Q: The target is a bacterial transcriptional regulator, with this sequence: MLSIDETQKLWQPLATKLVIPRDEASYQYLVDWLDRLIDEVGEDEAHPLASLMDILGVLIEQYESDRVPELQD

The starting binder is this nanobody: EVQLVESGGGVVQPGRSLRLSCAASGFAFSYYALHWVRQAPGKGLEWIGNITMLGNTYYNPSLKSLVTISRDDSTNTLYLQMNSLRAEDTAIYYCARPETVGSSLNIEEIAYWGKGTLVTVSS

Here is the predicted structure of the unmutated complex.
């Protein structure tokens, strides 16, 4: 398990970017980020960034689900 | 080049079931939400539903009990299962993809369309 100091060091460069989106601007940032990663990585599941792309997908989908709650399952 | 090719349409009796397929190529299929849309003769486009990259499905409330959307990322194939078909389900059925990885329920924001497959429900 990472120490608290190691967790902070690794997290701090990402903390303002890898966020739960609260508005259309932060949502669009994540969409653009994933779109750029797809251009570089494609569908290569062995790529070191593939797990980031999955996390971005979860965040994007959660925001979209919150906009249209009646379609949520 | 982004390509979407529907198949599985044809003439079917009322009350029967039918599964449509959409073969996709030219893009990273697993990261995109994908849609089914239909157009009945003389009518506008009607959104049927979508399936997200995570496999969650969202449906037009008027059709929710009649349809099931699924995807197979290993074969780049989108499916539409239709049950208890009625004459009013006669339409051209399209698969569709948005411009970006974000999902939209507004069919006017769909960027890529297949050529469609005709389903005729006739006694």
């Amino acid at each position: 398990m990472l120490s608290i100091d190691e967790t902070q060091k690794l997290w701090q460069p990402l903390a303002t970017k890898l966020v739960i989106p609260r508005d259309e601007a932060s949502y669009q940032y994540l969409v653009d980020w994933l779109d750029r990663l797809i251009d570089e990585v494609g569908e290569d599941e062995a790529h070191p960034l593939a797990s980031l792309m999955d996390i971005l997908g979860v965040l994007i989908e959660q925001y979209e689900s919150d906009r249209v709650p009646e379609l949520q399952d | 080049e982004v390509q979407l090719v529907e198949s599985g349409g044809g003439v079917v009796q009322p009350g029967r079931s039918l599964r449509l397929s959409c073969a996709a190529s030219g893009f990273a299929f697993s990261y995109y939400a994908l849609h089914w849309v239909r157009q009945a003769p003389g009518k506008g486009l009607e959104w049927i539903g979508n399936i997200t990259m995570l496999g969650n499905t969202y449906y037009n409330p008027s059709l929710k009990s009649l349809v099931t959307i699924s995807r197979d990322d290993s074969t780049n194939t989108l499916y539409l299962q239709m049950n208890s078909l009625r004459a009013e389900d006669t339409a051209i059925y399209y698969c569709a993809r948005p411009e970006t990885v974000g999902s939209s329920l507004n069919i006017e924001e769909i960027a890529y369309w297949g050529k469609g497959t005709l389903v005729t429900v006739s006694s």

A: Every structure and every effect on binding discussed here is a computed prediction rather than a measurement.

Q: With residues numbered sequentially along each chain, is Thr52Asn + Tyr58Ser in the binder a gain or a loss for binding?

A: A predicted loss, so the start remains the running best. In its CDR2, Thr52 hydrogen-bonds to and rests against target Glu61, while Tyr58 lies on target Leu71. The mutant cannot be placed reliably on the target, so its contacts are unknown and neither mutation can be singled out.

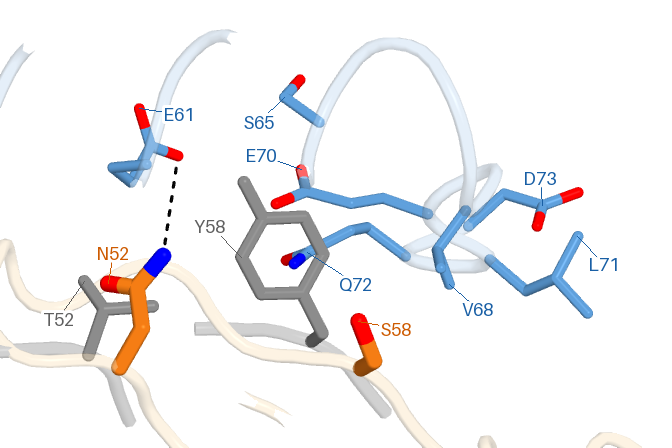
Thr52Asn + Tyr58Ser, with old side chains in gray, new ones in orange, and target residues including Glu61 and Leu71 in blue. Only one of the repeated predictions is pictured each time, with dashes for its possible hydrogen bonds; the text counts only contacts that most of the models share.

Q: True or false: Ser30Arg + Gly102Arg would cost the binder some binding.

A: False; it gains predicted binding and becomes the running best. In CDR1, position 30 trades hydrogen bonds with target Glu43 for a salt bridge with target Asp54. In CDR3, where glycine only grazes the surface, Arg102 lies along target Tyr27 and Val31 and hydrogen-bonds to Gln28. Long, positive side chains plausibly suit this acidic target, though either could supply most of the benefit.

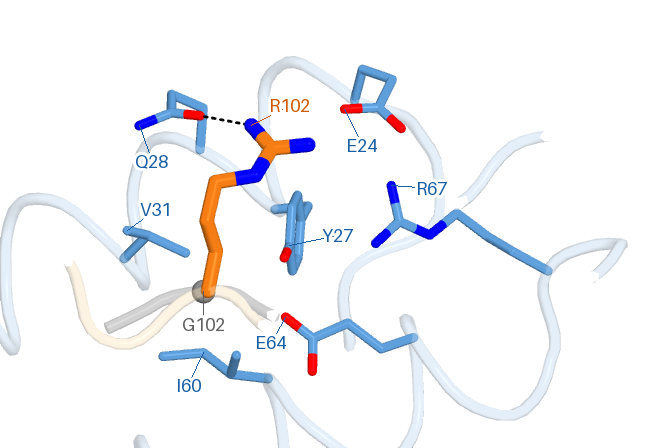
Gly102Arg beside target Glu24, Tyr27, Gln28 and Val31.

Q: Is it true that adding Asn56Tyr + Val101Ile would leave binding unaffected?

A: No, predicted binding drops, and the pair is set aside. Tyr56 in CDR2 leans on target Glu61 without the hydrogen bond asparagine makes. Ile101 in CDR3 keeps valine's contacts with target Val31 and Leu34 and also reaches Ile38. The lost bond or the added bulk may outweigh that extra packing.

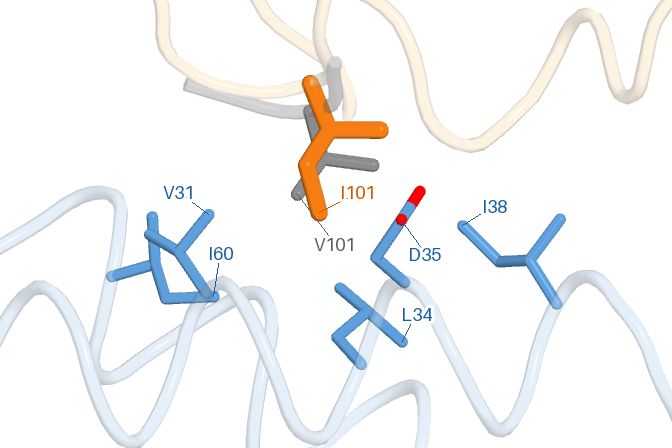
Val101Ile among target Val31, Leu34 and Ile38.

Q: Should I expect Gly26Arg + Thr100Asn to leave binding intact, or change it?

A: Expect it to stay about intact, with the running best unchanged. Position 26 in CDR1 only brushes target Glu43, whether glycine or arginine, so the new charge finds no firm partner. In CDR3, Asn100 loosens threonine's contact with target Asp35 at little apparent cost.

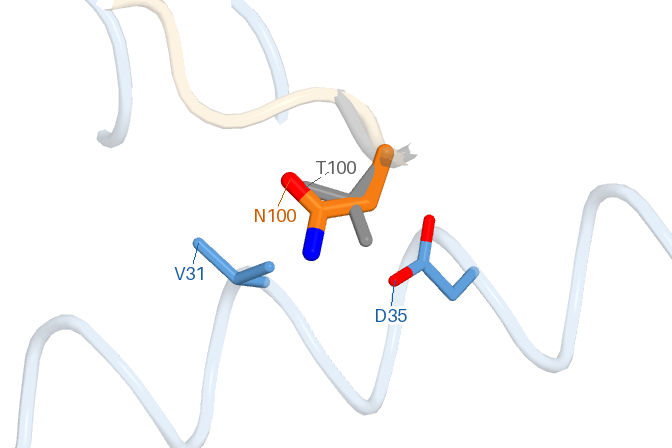
Thr100Asn near target Val31 and Asp35.

Q: In your view, is Tyr31Phe + Leu105Phe a gain or a loss?

A: Seemingly neither; the prediction is a wash, and neither is kept. Phe31 in CDR1 retains tyrosine's packing against target Leu34, Ile38 and Met53 but loses its hydrogen bond to Asp54. Phe105 in CDR3 settles on target Pro69, which leucine only skims. The ring at 31 may matter more than the hydroxyl, unless Phe105 masks a loss.

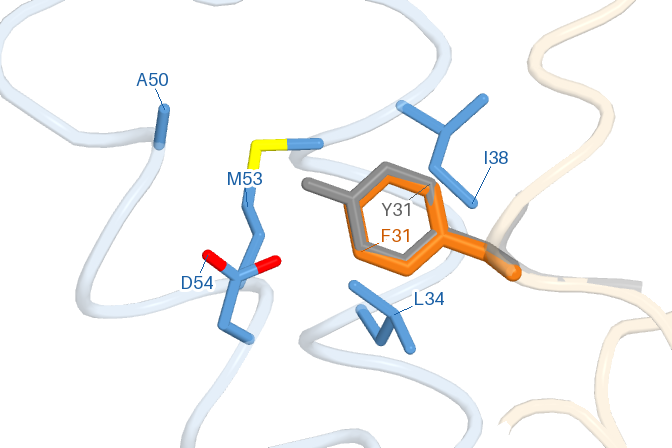
Tyr31Phe with target Leu34, Ile38, Met53 and Asp54.

Q: True or false: Tyr31Val + Arg102Ser would cost some binding.

A: True, predicted binding is lost, and the running best stands. Of tyrosine's target partners, Val31 keeps only Ile38. Ser102 still meets target Val31 but gives up Tyr27 and the hydrogen bond to Gln28. Both replacements seem too short to cover their patches, though their effects cannot be separated.

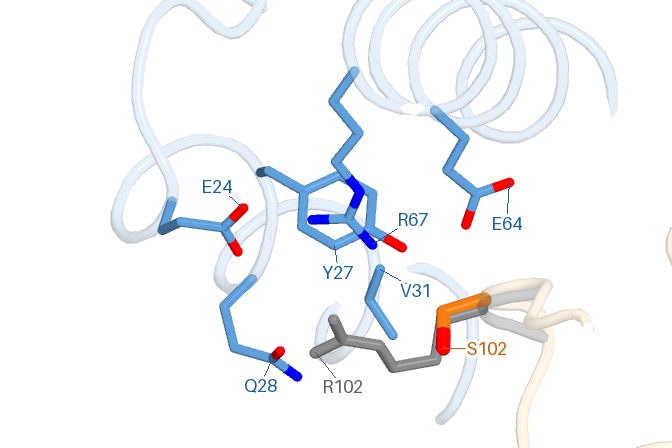
Arg102Ser near target Tyr27, Gln28 and Val31.

Q: Is it true that Tyr31His + Tyr58Thr would leave binding as it is?

A: No, modelled binding drops sharply, so both tyrosines stay. His31 touches target Ile38, Met53 and Asp54 but loses Leu34 and the hydrogen bond to Asp54. Thr58 loses tyrosine's faint contact with target Ser65. A smaller, more polar ring on the hydrophobic patch is the likelier cause, but this design does not isolate it.

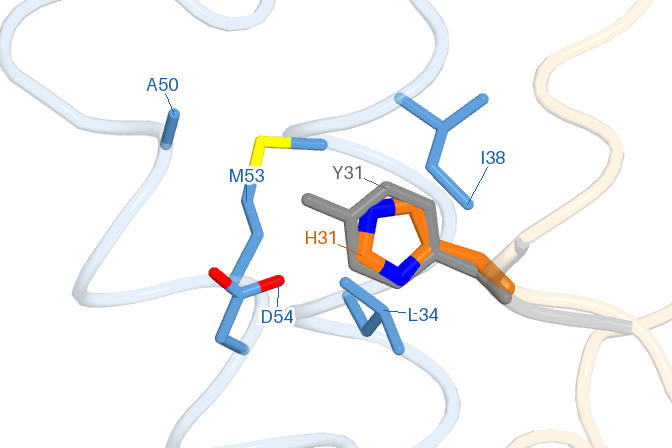
Tyr31His with target Leu34, Ile38, Met53 and Asp54.

Q: Should I expect Leu54Glu to preserve binding, or change it?

A: Expect a change for the worse, so Leu54 stays. This CDR2 leucine rests on target Val58 and Glu61. Glutamate keeps the backbone hydrogen bond and packing with Glu61, but loses Val58 and puts its negative charge close to that of Glu61. Repulsion and lost hydrophobic contact probably both contribute.

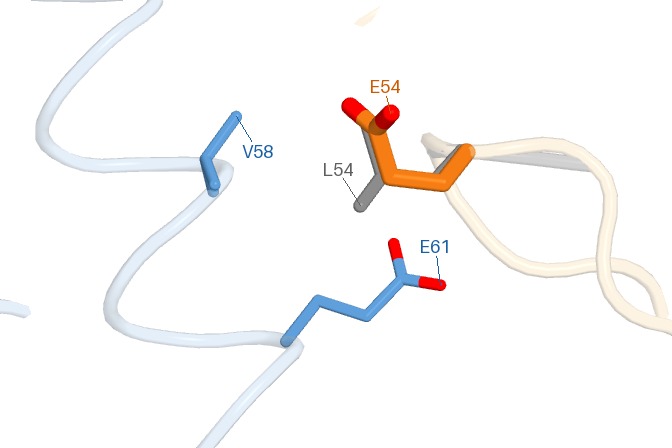
Leu54Glu beside target Val58 and Glu61.

Q: Would you call Thr100Tyr + Leu105Asn a gain or a loss?

A: A computed loss, and neither is carried forward. Tyr100 sits against target Asp35, as threonine does. Asn105 exchanges a glancing contact with target Pro69 for packing against Leu71 and a hydrogen bond to the Gln72 backbone. These contacts do not explain the decline.

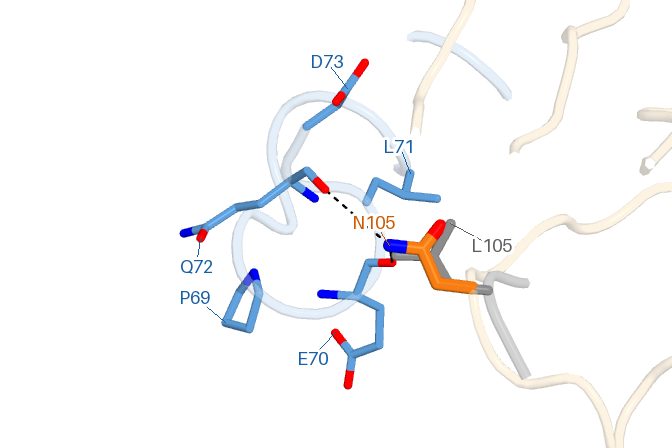
Leu105Asn near target Pro69, Leu71 and Gln72.

Q: True or false: Ser103Leu would weaken binding.

A: False; modelled binding improves, and Leu103 joins the two arginines in the running best. This CDR3 position keeps its backbone hydrogen bond to target Glu64, while serine's side-chain bond gives way to packing against the same residue. Glutamate has a nonpolar stem, and covering it may be worth more than a polar bond that competes with water.

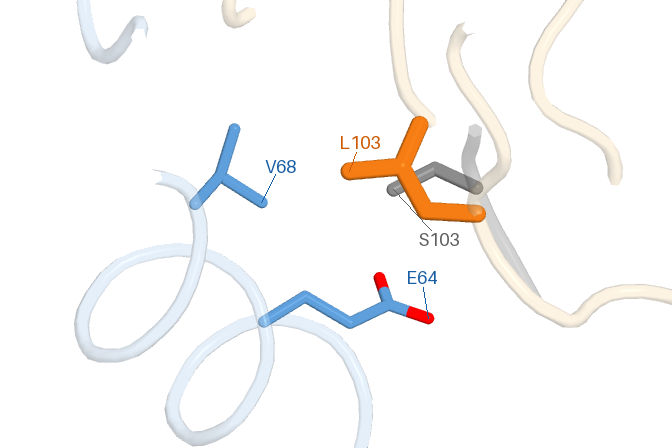
Ser103Leu beside target Glu64 and Val68.

Q: Is it true that Tyr31Ile + Leu54Tyr would make no difference to binding?

A: No, predicted binding falls steeply, and the running best holds. Ile31 keeps target Leu34 and Met53 but loses Ile38 and the hydrogen bond to Asp54. Tyr54 has the same partners as leucine. Elsewhere, binder Thr100 and Val101 lose their hold on target Asp35, suggesting that the pair also disturbs how CDR3 sits.

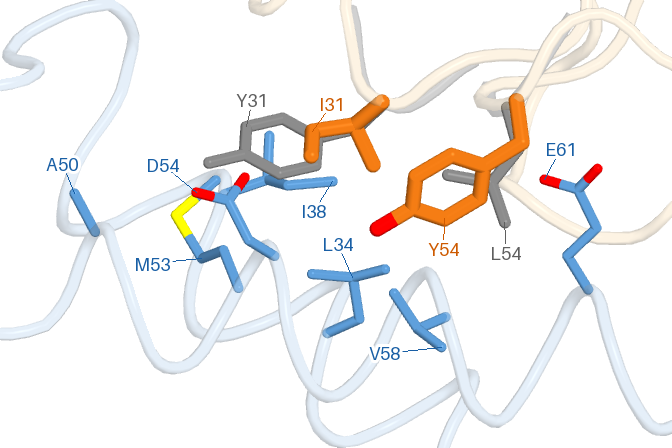
Tyr31Ile + Leu54Tyr with target Leu34, Ile38, Met53, Val58 and Glu61.

Q: Should I expect Glu99Asn + Ile110Leu to leave binding intact, or change it?

A: Expect a change for the better, and both enter the running best. Neither CDR3 position touches the target steadily, before or after, so direct contacts offer no explanation. Binder Thr100 does switch from packing against target Asp35 to hydrogen-bonding with it. The pair may adjust the loop's shape, or removing a negative charge may help near an acidic target.

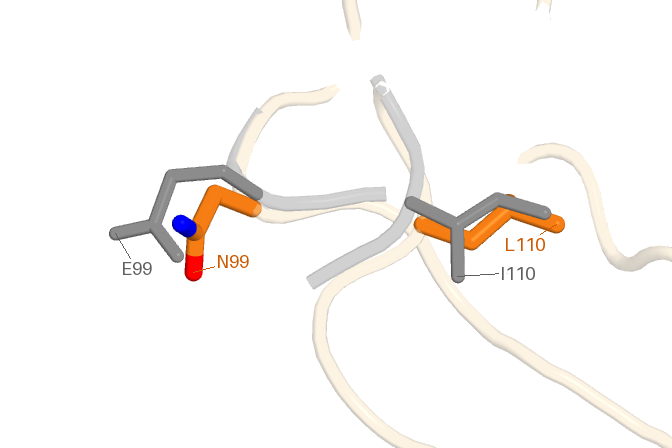
Glu99Asn + Ile110Leu, with no target residue close enough to be drawn.

Q: Is Leu103Ser + Leu105Pro a gain or a loss, in your view?

A: A large predicted loss, so both leucines stay. Ser103 keeps the backbone bond to target Glu64 but gives up packing against Glu64 and Val68. Position 105 also leaves target Val68, shifting to Glu70 and Leu71, and binder Thr100 loses its bond to target Asp35. Serine undoes an earlier gain, and proline's rigid backbone may add to the cost.

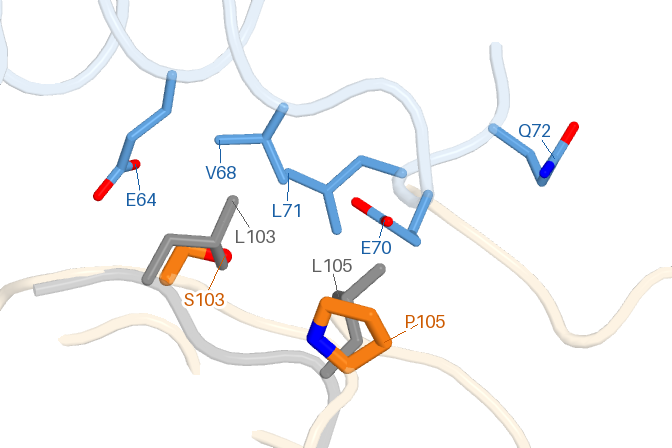
Leu103Ser + Leu105Pro with target Glu64, Val68, Glu70 and Leu71.

Q: True or false: Leu103Asp would cost the binder some binding.

A: True, computed binding declines, and leucine is retained. Aspartate preserves the backbone bond to target Glu64 but not the packing against Glu64 and Val68. Binder Tyr31 and Thr100 also lose hydrogen bonds, although Arg30 gains a salt bridge to target Glu45. A short, negative side chain seems poorly suited beside a glutamate and a valine.

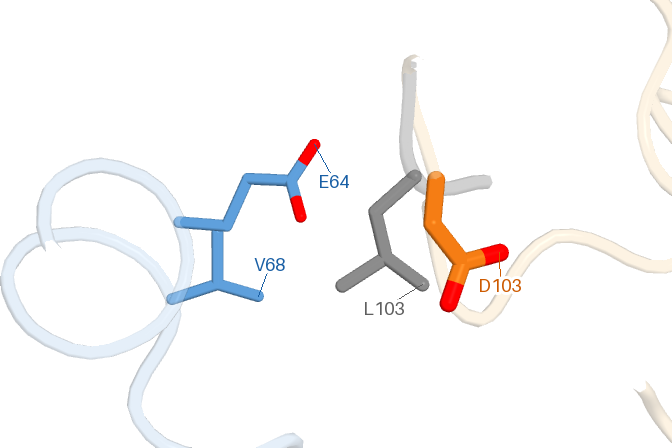
Leu103Asp beside target Glu64 and Val68.

Q: Is it true that Tyr58Val + Tyr59Lys would leave binding unaffected?

A: Yes, essentially unaffected in the prediction, so the running best stays. In CDR2, position 58 moves from target Val68 to Glu70 and Leu71, while Lys59 loses tyrosine's light touch on target Gln72. This edge of the interface appears fairly tolerant.

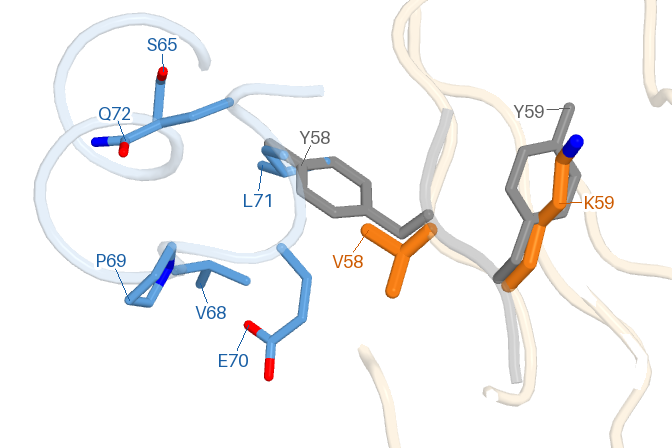
Tyr58Val + Tyr59Lys near target Val68, Glu70, Leu71 and Gln72.

Q: Should I expect Leu103Thr to preserve binding, or change it?

A: Expect a change for the worse, so it is not kept. Thr103 hydrogen-bonds to target Glu64 through both backbone and side chain and touches Leu71, but lacks leucine's packing against Glu64 and Val68. As with serine, an extra polar bond apparently cannot replace that nonpolar cover.

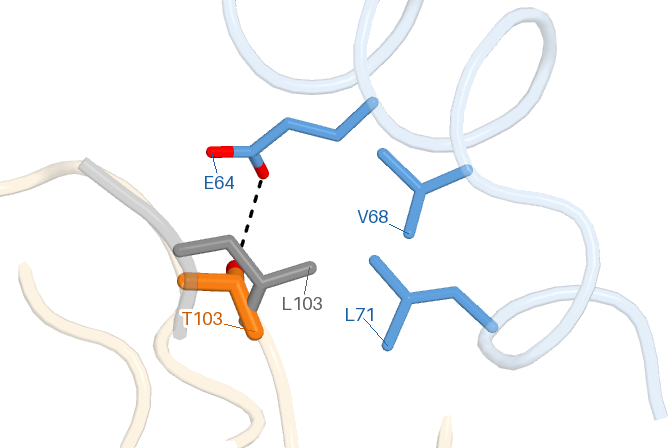
Leu103Thr with target Glu64, Val68 and Leu71.

Q: Would you call Val101Ala a gain or a loss?

A: A heavy loss of predicted binding, so valine stays. Ala101 keeps target Leu34 and the backbone bond to Asp35 but no longer reaches Val31. The effects spread: binder Tyr31 loses target Leu34, and binder Thr100 and Arg102 lose their hydrogen bonds to target Asp35 and Gln28. Valine probably fills a hydrophobic spot that steadies its neighbours.

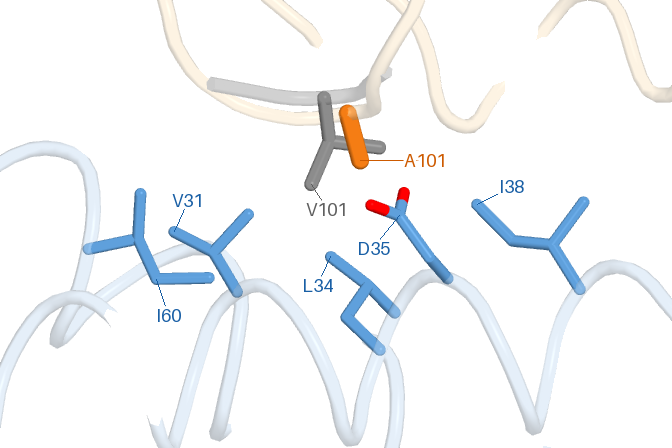
Val101Ala among target Val31, Leu34 and Asp35.

Q: Which design ranks highest overall?

A: The one carrying Ser30Arg + Glu99Asn + Gly102Arg + Ser103Leu + Ile110Leu. It is predicted to bind far better than the start, and its interface is modelled with confidence.

Its sequence is: EVQLVESGGGVVQPGRSLRLSCAASGFAFRYYALHWVRQAPGKGLEWIGNITMLGNTYYNPSLKSLVTISRDDSTNTLYLQMNSLRAEDTAIYYCARPNTVRLSLNIEELAYWGKGTLVTVSS

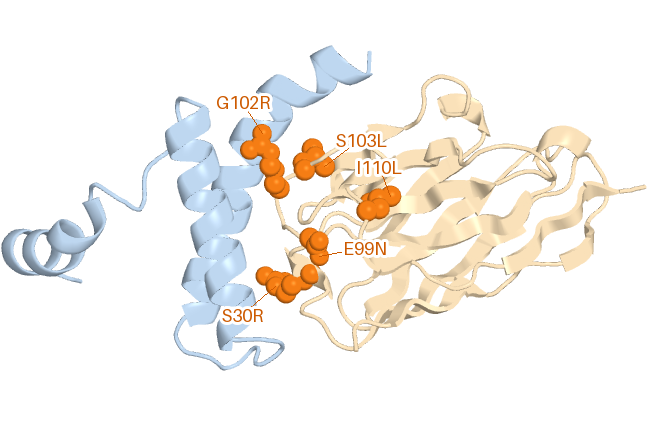
The whole final complex, with the target in pale blue, the binder in pale orange, and side chains that differ from the start as orange spheres.

Q: What does this target want from a binder?

A: The predictions favor hydrophobic cover on the target's helices, bordered by partners for its acidic residues. At the center, they favor valine at binder position 101, against target Val31 and Leu34, and tyrosine or perhaps phenylalanine at binder position 31, against target Leu34, Ile38 and Met53. Leucine suits binder position 54, on target Val58 and Glu61, and position 103, on target Glu64 and Val68.

Around these, they favor the binder's arginine pair: Arg30 bridges to target Asp54, and Arg102 bridges to target Glu24 while contacting Tyr27, Gln28 and Val31. Binder Thr52 and Asn56 supply small polar partners for target Glu61, as Thr100 does for target Asp35. Binder Asn99 and Leu110 seem to help indirectly, as a pair.

They disfavor acidic side chains at binder positions 54 and 103, small polar ones at 103, and alanine at 101. Valine, isoleucine and histidine at 31 also look unfavorable, although each appears only alongside another mutation.